Designing a minibinder against the SpoOB alpha-helical domain-containing protein

Target sequence: MDRRDIYYKMKHDFANQLQLIDIYTQLGQHEKRDRLIQSIVMSFKEEQQFLKLPLNQTIDRYIQYKIEQDKFDFAFEIDTLSSAIGLYDMRVSSIFNDVIADAGHRIEEKGLITISIFETDDTFELLFVLTGRIINETIHPAVTELNEELIEYKYEINKRGV

Starting design: SENKRRFYHDFQRALRKVFRAYADANIIKEDGKWKAILKDGSTDEAIDKIMDEINDLFDEAFKIVDSDPEKAEELAEKIKELLKELKEEIKKQ

Here is the predicted structure of the unmutated complex.
């Protein structure tokens, strides 16, 4: 995908959000409009929390996927993290790729992957929750919850060796 | 504290999971409270009522998670029951 295609895709998504805001403004549905704006702002801030992490390889892979593929939307639930997660960038990137590949076999329509990262004294906990129309319930080593509405993947990274 | 951070993280994840798995809806934070919205920006009175109860219990539990973790866990169990009611209400949508 060249730079022009990337630019147009980004402008298109932004224009769609503005169109919805404009429609509710024209209809006088100000409370609906305000709630939509708040939802958009919250999602943007949560993605920014992810994009600020010292995970350059993982972030590059995420951006590449988001531009080139349309199989998943992404949401983020990232608690305050130390910069130490950057030591594990390659492993986080590998985990992301494994989840995307496995989740891609399990969904028929566009799905949502919610990425949660939590830091303890000893670990980084990574959870990926796929929601959508699940058509394949094959076992995967990281799956901790599985039903027809969602699949949850859990990974732990031990901080030992840092 | 790690206990407060984990309590908030787990709560937010559990709450969002209900909406993302079972309805075309999301949550936002408005005036310090979580509020449920549908994809078109609309709200539902029955869902809002359950959300108000959840918000009240969360606020109470969060204040005491470090000082009285046993009581915070009791409140968390009440929240879990309300999440089941919330799930059933969302399924009606």
């Amino acid at each position: 995908m060249d730079r022009r295609d990337i630019y147009y895709k980004m402008k298109h998504d932004f224009a769609n959000q503005l169109q919805l805001i404009d429609i509710y403004t024209q209809l006088g549905q100000h409370e609906k409009r305000d709630r939509l704006i708040q939802s958009i702002v919250m999602s943007f801030k949560e993605e920014q929390q992810f994009l600020k992490l010292p995970l350059n390889q993982t972030i590059d892979r995420y951006i590449q996927y988001k531009i080139e593929q349309d199989k998943f939307d992404f949401a983020f639930e990232i608690d305050t993290l130390s910069s130490a997660i950057g030591l594990y960038d390659m492993r986080v990137s590998s985990i992301f790729n494994d989840v995307i590949a496995d989740a891609g076999h399990r969904i028929e329509e566009k799905g949502l992957i919610t990425i949660s990262i939590f830091e303890t004294d000893d670990t980084f906990e990574l959870l990926f929750v796929l929601t959508g129309r699940i058509i394949n319930e094959t076992i995967h080593p990281a799956v901790t919850e599985l039903n027809e509405e969602l699949i949850e993947y859990k990974y732990e990274i031990n901080k030992r060796g840092v | 504290s790690e206990n407060k951070r984990r309590f908030y993280h787990d709560f937010q994840r559990a709450l969002r999971k209900v909406f993302r798995a079972y309805a075309d809806a999301n949550i936002i934070k408005e005036d310090g409270k979580w509020k449920a919205i549908l994809k078109d920006g609309s709200t539902d009175e029955a869902i809002d009522k359950i959300m108000d109860e959840i918000n009240d219990l969360f606020d109470e539990a969060f204040k005491i998670v470090d000082s009285d973790p046993e009581k915070a866990e009791e409140l968390a169990e009440k929240i879990k029951e309300l999440l089941k009611e919330l799930k059933e209400e969302i399924k009606k949508q």

All structures and outcomes here are computed predictions, and none has been tested by experiment.

1. The first design, R6I/R20Q/Y22G/N26H, is computed to be unfavorable relative to the start. Binder residues Arg6 and Arg20 give up salt bridges to the target's Glu125 and Glu77, and Gly22 loses the tyrosine's packing against target Glu149. Gln20 finds target Val129 and Thr131, and His26 hydrogen bonds to target Ser39, but these gains apparently fall short.

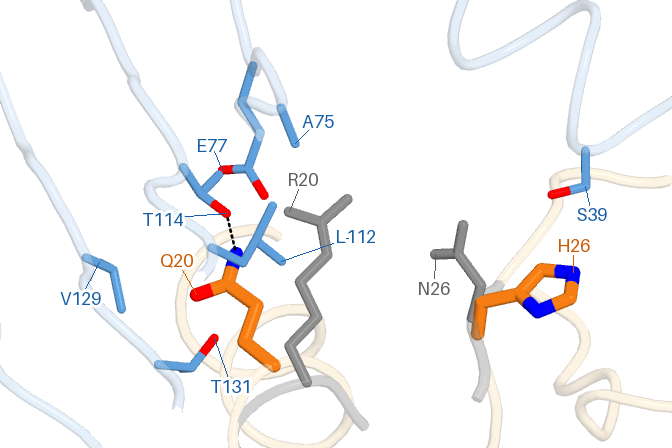
R20Q and N26H near target Ser39, Glu77, Thr114 and Thr131, with old side chains in gray, new ones in orange and target residues in blue. Only one of the repeated predictions is pictured each time, with dashes for its possible hydrogen bonds; the text follows the consensus of the predictions, so the two can differ.

2. For E2D/A21G/Y22F/I28M, the computed result is strongly unfavorable. The shorter Asp2 stops packing against target Thr120 yet stays near the like-charged Asp121, and Phe22 makes no lasting contact. On the binder's first strand, Met28 trades the target's Arg35 and Ser39 for Met42. Binder Arg5 also loses its salt bridge to target Asp79, so the blame is hard to place.

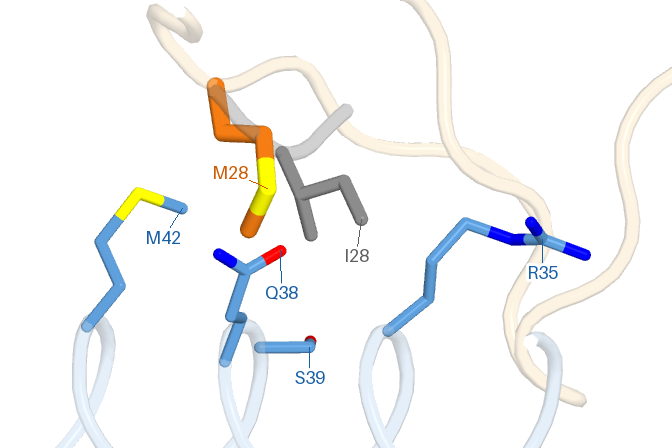
I28M beside target Arg35, Gln38, Ser39 and Met42.

3. K17Y/I28V comes out unfavorable in the calculation. Lys17, on the binder's first helix, pairs with the target's Glu145 and Glu152, whereas tyrosine only rests against Val129. The smaller Val28 lets go of target Arg35 and Ser39. Removing a positive charge from between acidic side chains is a plausible cost.

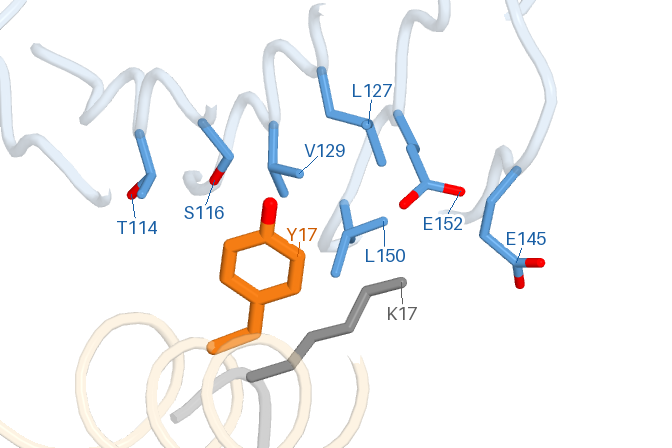
K17Y among target Val129, Glu145, Leu150 and Glu152.

4. R5Q/R6I is computed to be highly unfavorable, and the binder no longer has a reliable placement. Both arginines lie against target Phe118, with Arg5 bridging to Asp79 and Arg6 to Glu125. Design 1 stayed docked with R6I, which casts suspicion on losing Arg5, or on losing both charges together.

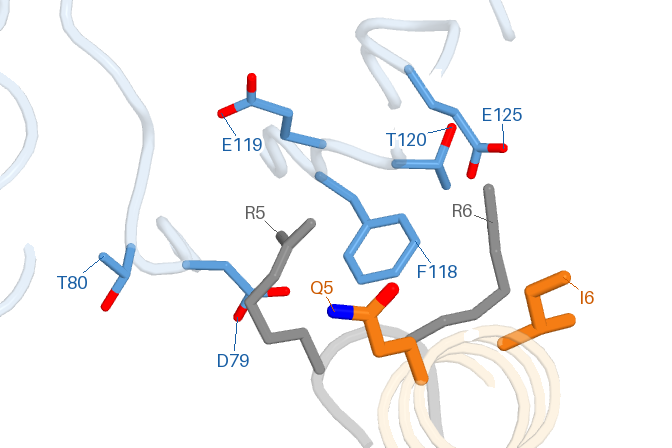
R5Q and R6I near target Asp79, Phe118 and Glu125.

5. A21D alone proves strongly unfavorable in the prediction, leaving the binding mode uncertain. Binder Ala21 only grazes the target's Thr131, Glu149 and Leu150. Aspartate probably brings negative charge too close to Glu149, and it also suits a helix less well than alanine.

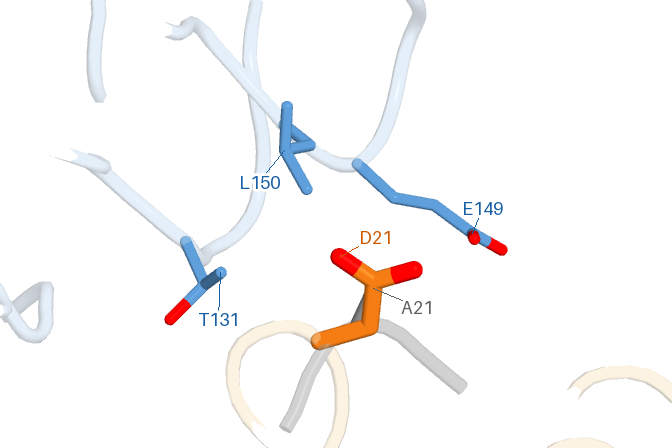
A21D next to target Thr131, Glu149 and Leu150.

6. With I27Q/K29R, the computed outcome is very unfavorable, and no dependable complex emerges. Both original residues sit on the binder's first strand and hardly reach target Met42, so the contacts do not explain the result.

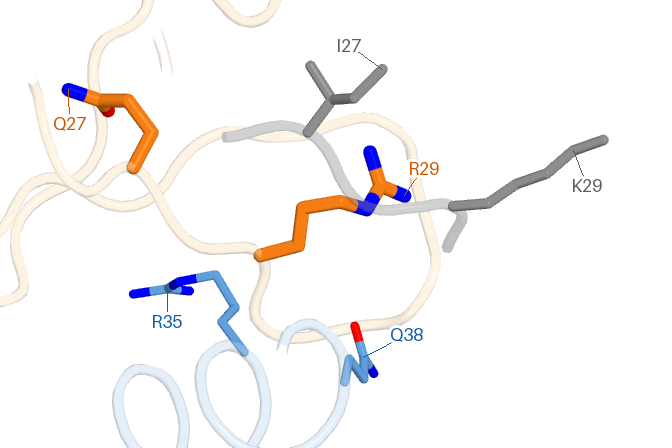
I27Q and K29R laid onto the earlier design's pose, near target Arg35 and Gln38.

7. R6I/R16N/A21R/I37D is also computed to be strongly unfavorable, with no settled docking. It removes binder Arg16's salt bridges to target Glu46 and Glu77, along with Arg6's to Glu125. It also puts a long side chain at position 21 and replaces the isoleucine that packs against target Arg35. Any of these could contribute.

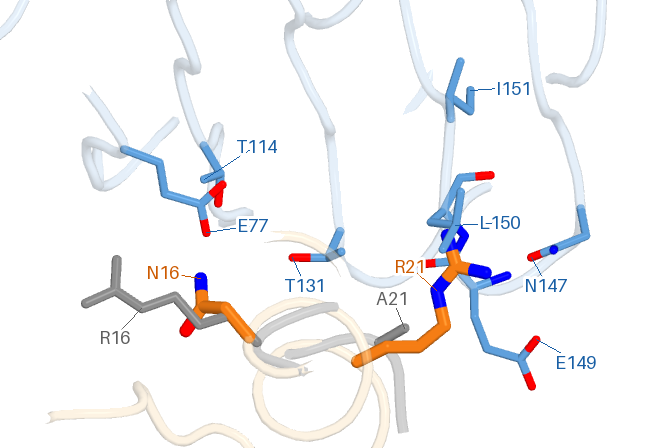
R16N and A21R laid onto the earlier design's pose, near target Glu77, Thr114, Thr131 and Glu149.

8. The prediction for R6F/K17H is heavily unfavorable, and the binder's position becomes unclear. Phenylalanine might suit target Phe118 but cannot pair with Glu125. Histidine, shorter than lysine and mostly neutral, is likely a poor partner for target Glu145 and Glu152.

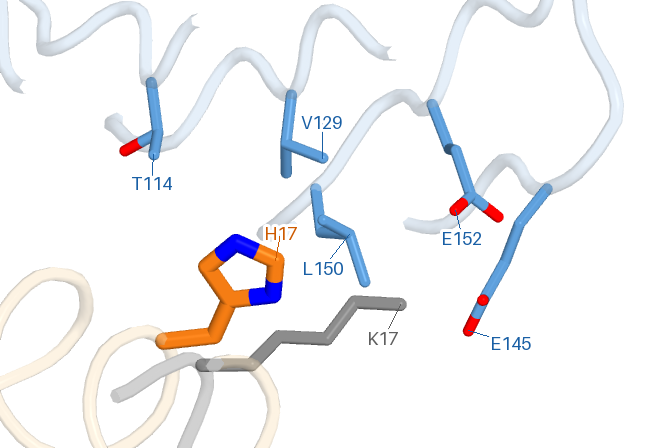
K17H near target Glu145, Leu150 and Glu152.

9. E30I is computed to be favorable and becomes the best design so far. Glu30, on the binder's first strand, scarcely meets target Gln38, while isoleucine packs against it. Nearby, binder Asn26 gains hydrogen bonds to target Ser39 and Ser43, and binder Ile28 shifts from Arg35 toward Met42. A branched, strand-friendly side chain may seat this strand better against the target's helix.

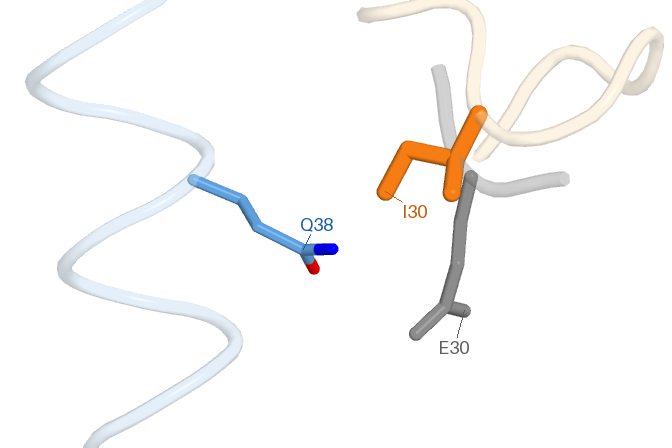
E30I beside target Gln38.

10. Built on E30I, R6N/R13E/A21S/I28M is computed to be sharply unfavorable and yields no trustworthy pose. Binder Arg13 packs against target Ser116 and Leu127 and pairs with Glu152, so glutamate would turn attraction into repulsion. Arg6's salt bridge is removed too, and the effects cannot be separated.

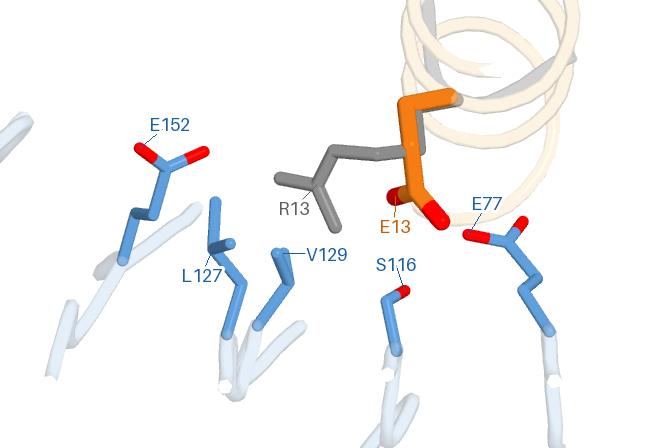
R13E laid onto the earlier design's pose, near target Ser116, Leu127 and Glu152.

11. On its own, R5I gives a strongly unfavorable prediction, with the docking left unresolved. Binder Arg5 pairs with target Asp79, lies against Phe118 and hydrogen bonds to the backbone of Glu119. Isoleucine offers only nonpolar surface, which suggests that arginine's reach and charged tip anchor this end of the helix.

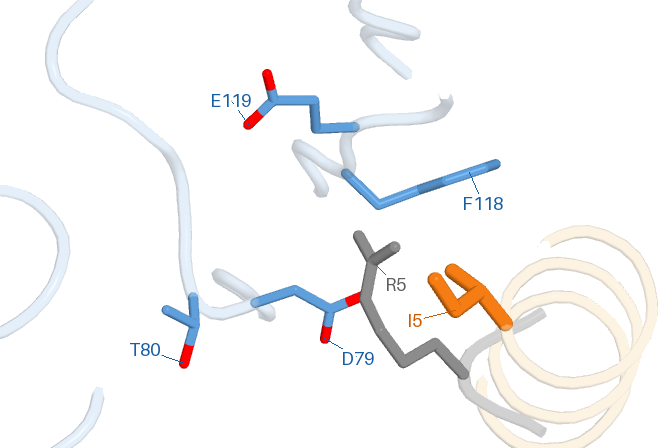
R5I near target Asp79, Phe118 and Glu119.

12. H9F/I37V earns a favorable prediction, and both substitutions join E30I in the best design so far. Where His9 packs only against target Phe118, phenylalanine also covers Ser116, Ile117 and Leu127. Val37 keeps target Arg35 but leaves Ser39. A larger nonpolar ring on this largely hydrophobic patch of sheet is the likelier source of the gain, though it is not tested alone.

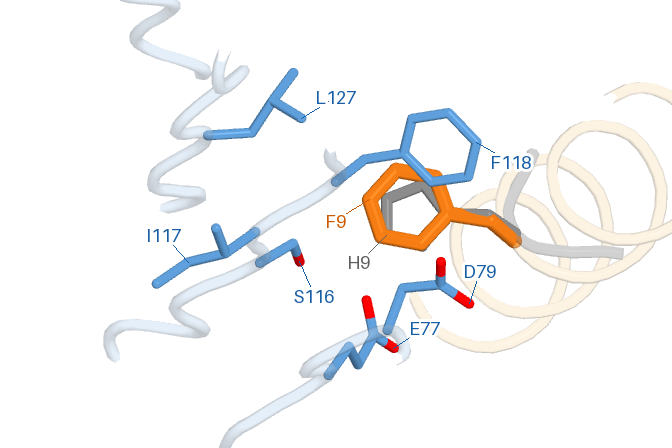
H9F against target Ser116, Ile117, Phe118 and Leu127.

13. R20N/Y22S/A25G/Q93L is computed to be favorable, and all four substitutions are carried forward. Asn20 gives up the arginine's salt bridge to target Glu77 and hydrogen bond to Thr114, and packs against Leu112 and Thr131. Ser22 only brushes target Glu149, while Gly25 and Leu93 make no lasting contact. Binder Gln12 now meets target Glu77, and binder Lys17 meets Val129. The helix may settle better with less bulk, but no one substitution can take the credit.

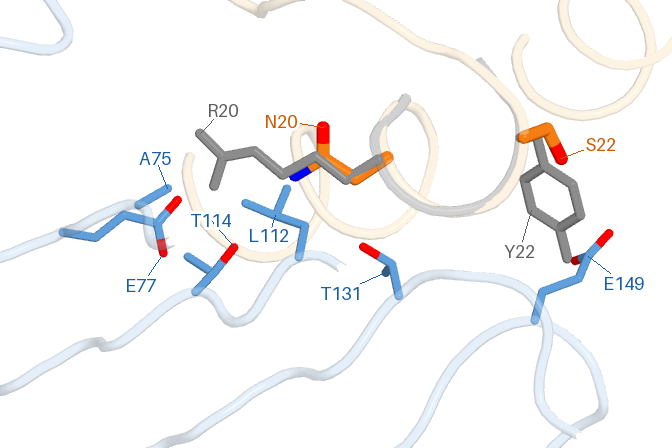
R20N and Y22S near target Glu77, Leu112, Thr131 and Glu149.

14. Against this new best, Q12R/K17M/I28Q/K29M is computed to be very unfavorable. Arg12 gains a salt bridge to target Glu46, but Met17 forfeits those to Glu145 and Glu152, packing against Thr114 and Val129 instead. Gln28 hydrogen bonds to the backbone of target Arg35 while losing Ser39 and Met42. A new charge pair elsewhere does not seem to cover these losses.

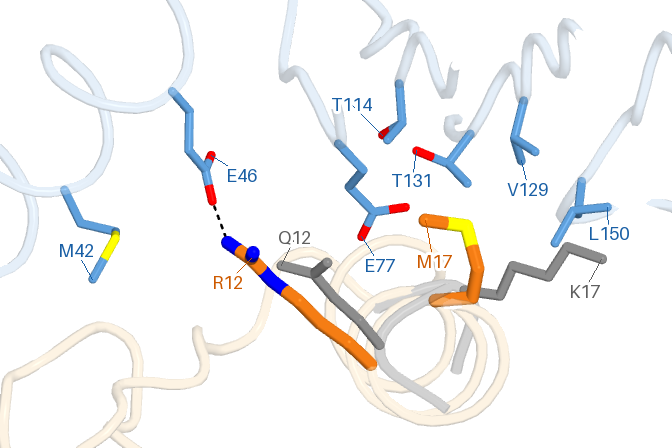
Q12R and K17M near target Glu46, Glu77, Thr114 and Val129.

15. K17Y/K35E likewise has a strongly unfavorable computed effect. Tyr17 again keeps only target Val129, and binder Phe9 slips off Leu127. Glu35 forms no stable contact, despite the opposite charge of the target's Arg35 nearby. Lost pairing with target Glu145 and Glu152 is the recurring suspect.

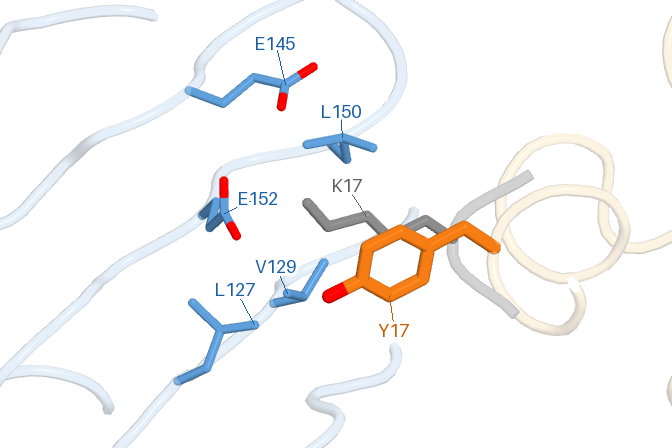
K17Y near target Val129, Glu145 and Glu152.

16. The calculation finds R13M/R16M/A21L/I30L highly unfavorable. Met13 preserves packing against target Ser116 and Leu127 but cannot pair with Glu152. Met16 loses the salt bridges to target Glu46 and Glu77, Leu21 rests on Glu149 much as alanine does, and Leu30 hardly reaches Gln38. A long side chain without the charge appears insufficient at 13 and 16.

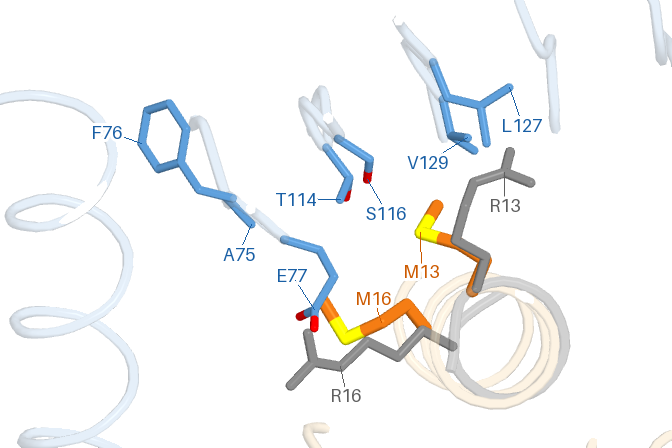
R13M and R16M near target Glu77, Ser116 and Leu127.

17. F9Y/R13N/I30V/K91R is computed to be unfavorable. Tyr9 and Asn13 both lose target Leu127, and Asn13 hydrogen bonds to Ser116 while forgoing the salt bridge to Glu152. Val30 draws back from target Gln38, and binder Asn26 loses its hydrogen bonds. Arg91 pairs with target Glu149, apparently too little to compensate.

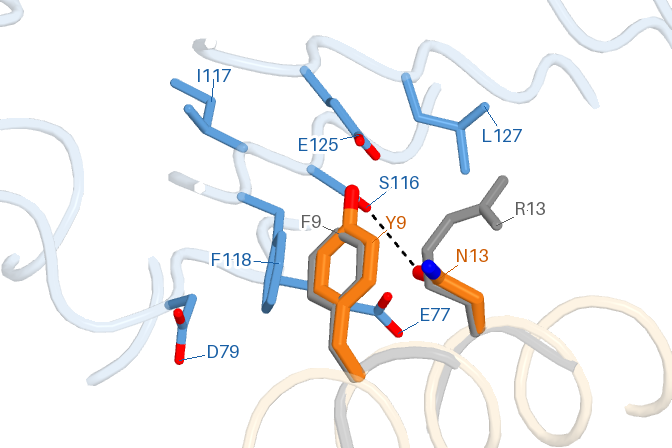
F9Y and R13N near target Ser116, Phe118 and Leu127.

18. R16K/N20S receives an unfavorable prediction. Lys16 retains the salt bridges to target Glu46 and Glu77, while Ser20 barely reaches Leu112 and Thr131. The lost packing is the visible difference, although lysine may also be an imperfect stand-in for arginine.

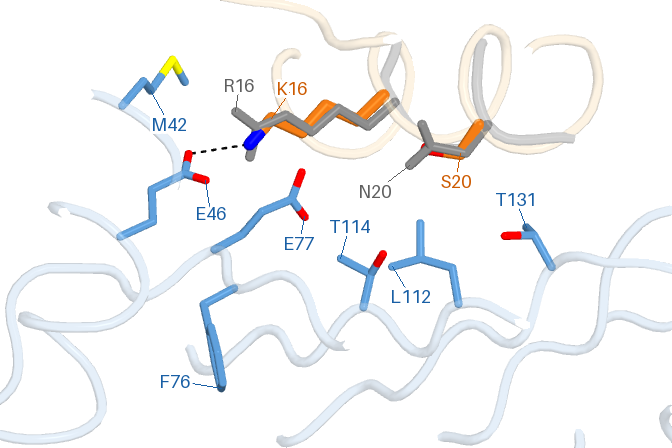
R16K and N20S near target Glu46, Glu77, Leu112 and Thr131.

The best design overall is design 13, carrying H9F/R20N/Y22S/A25G/E30I/I37V/Q93L. It is computed to be far more favorable than the start, with a confidently predicted interface.

Final design: SENKRRFYFDFQRALRKVFNASADGNIIKIDGKWKAVLKDGSTDEAIDKIMDEINDLFDEAFKIVDSDPEKAEELAEKIKELLKELKEEIKKL

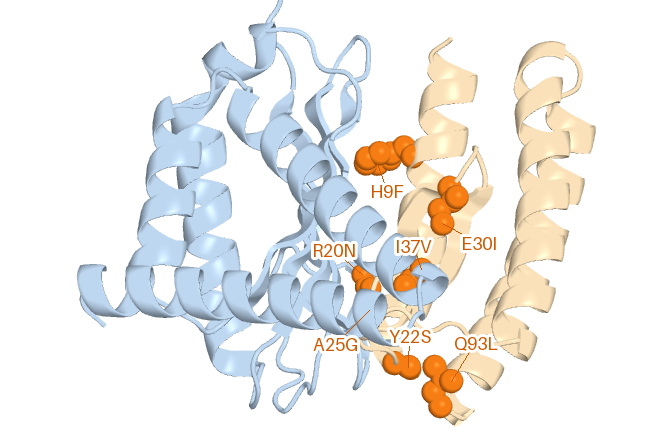
The final complex, with the target in pale blue, the binder in pale orange and side chains that differ from the start as orange spheres.

The predictions favor a first helix that matches the target's acidic residues with long, positive side chains: Arg5 for Asp79, Arg6 for Glu125, Arg13 for Glu152, Arg16 for Glu46 and Glu77, and Lys17 for Glu145 and Glu152. Only Arg5 is tested alone, but every design that neutralizes or reverses one of these charges fares worse. Among these charges, the target's patch around Phe118 and Leu127 appears to suit phenylalanine at binder position 9. Position 20 can do without a charge, with asparagine fitting against target Leu112 and Thr131.

Along the target's helix, the predictions favor branched nonpolar residues on the binder's strands: Ile30 against Gln38, Ile28 against Gln38, Ser39 and Met42, and Val37 against Arg35. Binder Asn26 adds hydrogen bonds to target Ser39 and Ser43. The changes to avoid are trading the helix's salt bridges for hydrophobic packing, putting an acid in place of Ala21 beside target Glu149, and assuming that residues with little contact, such as binder Ile27 and Lys29, are free to vary.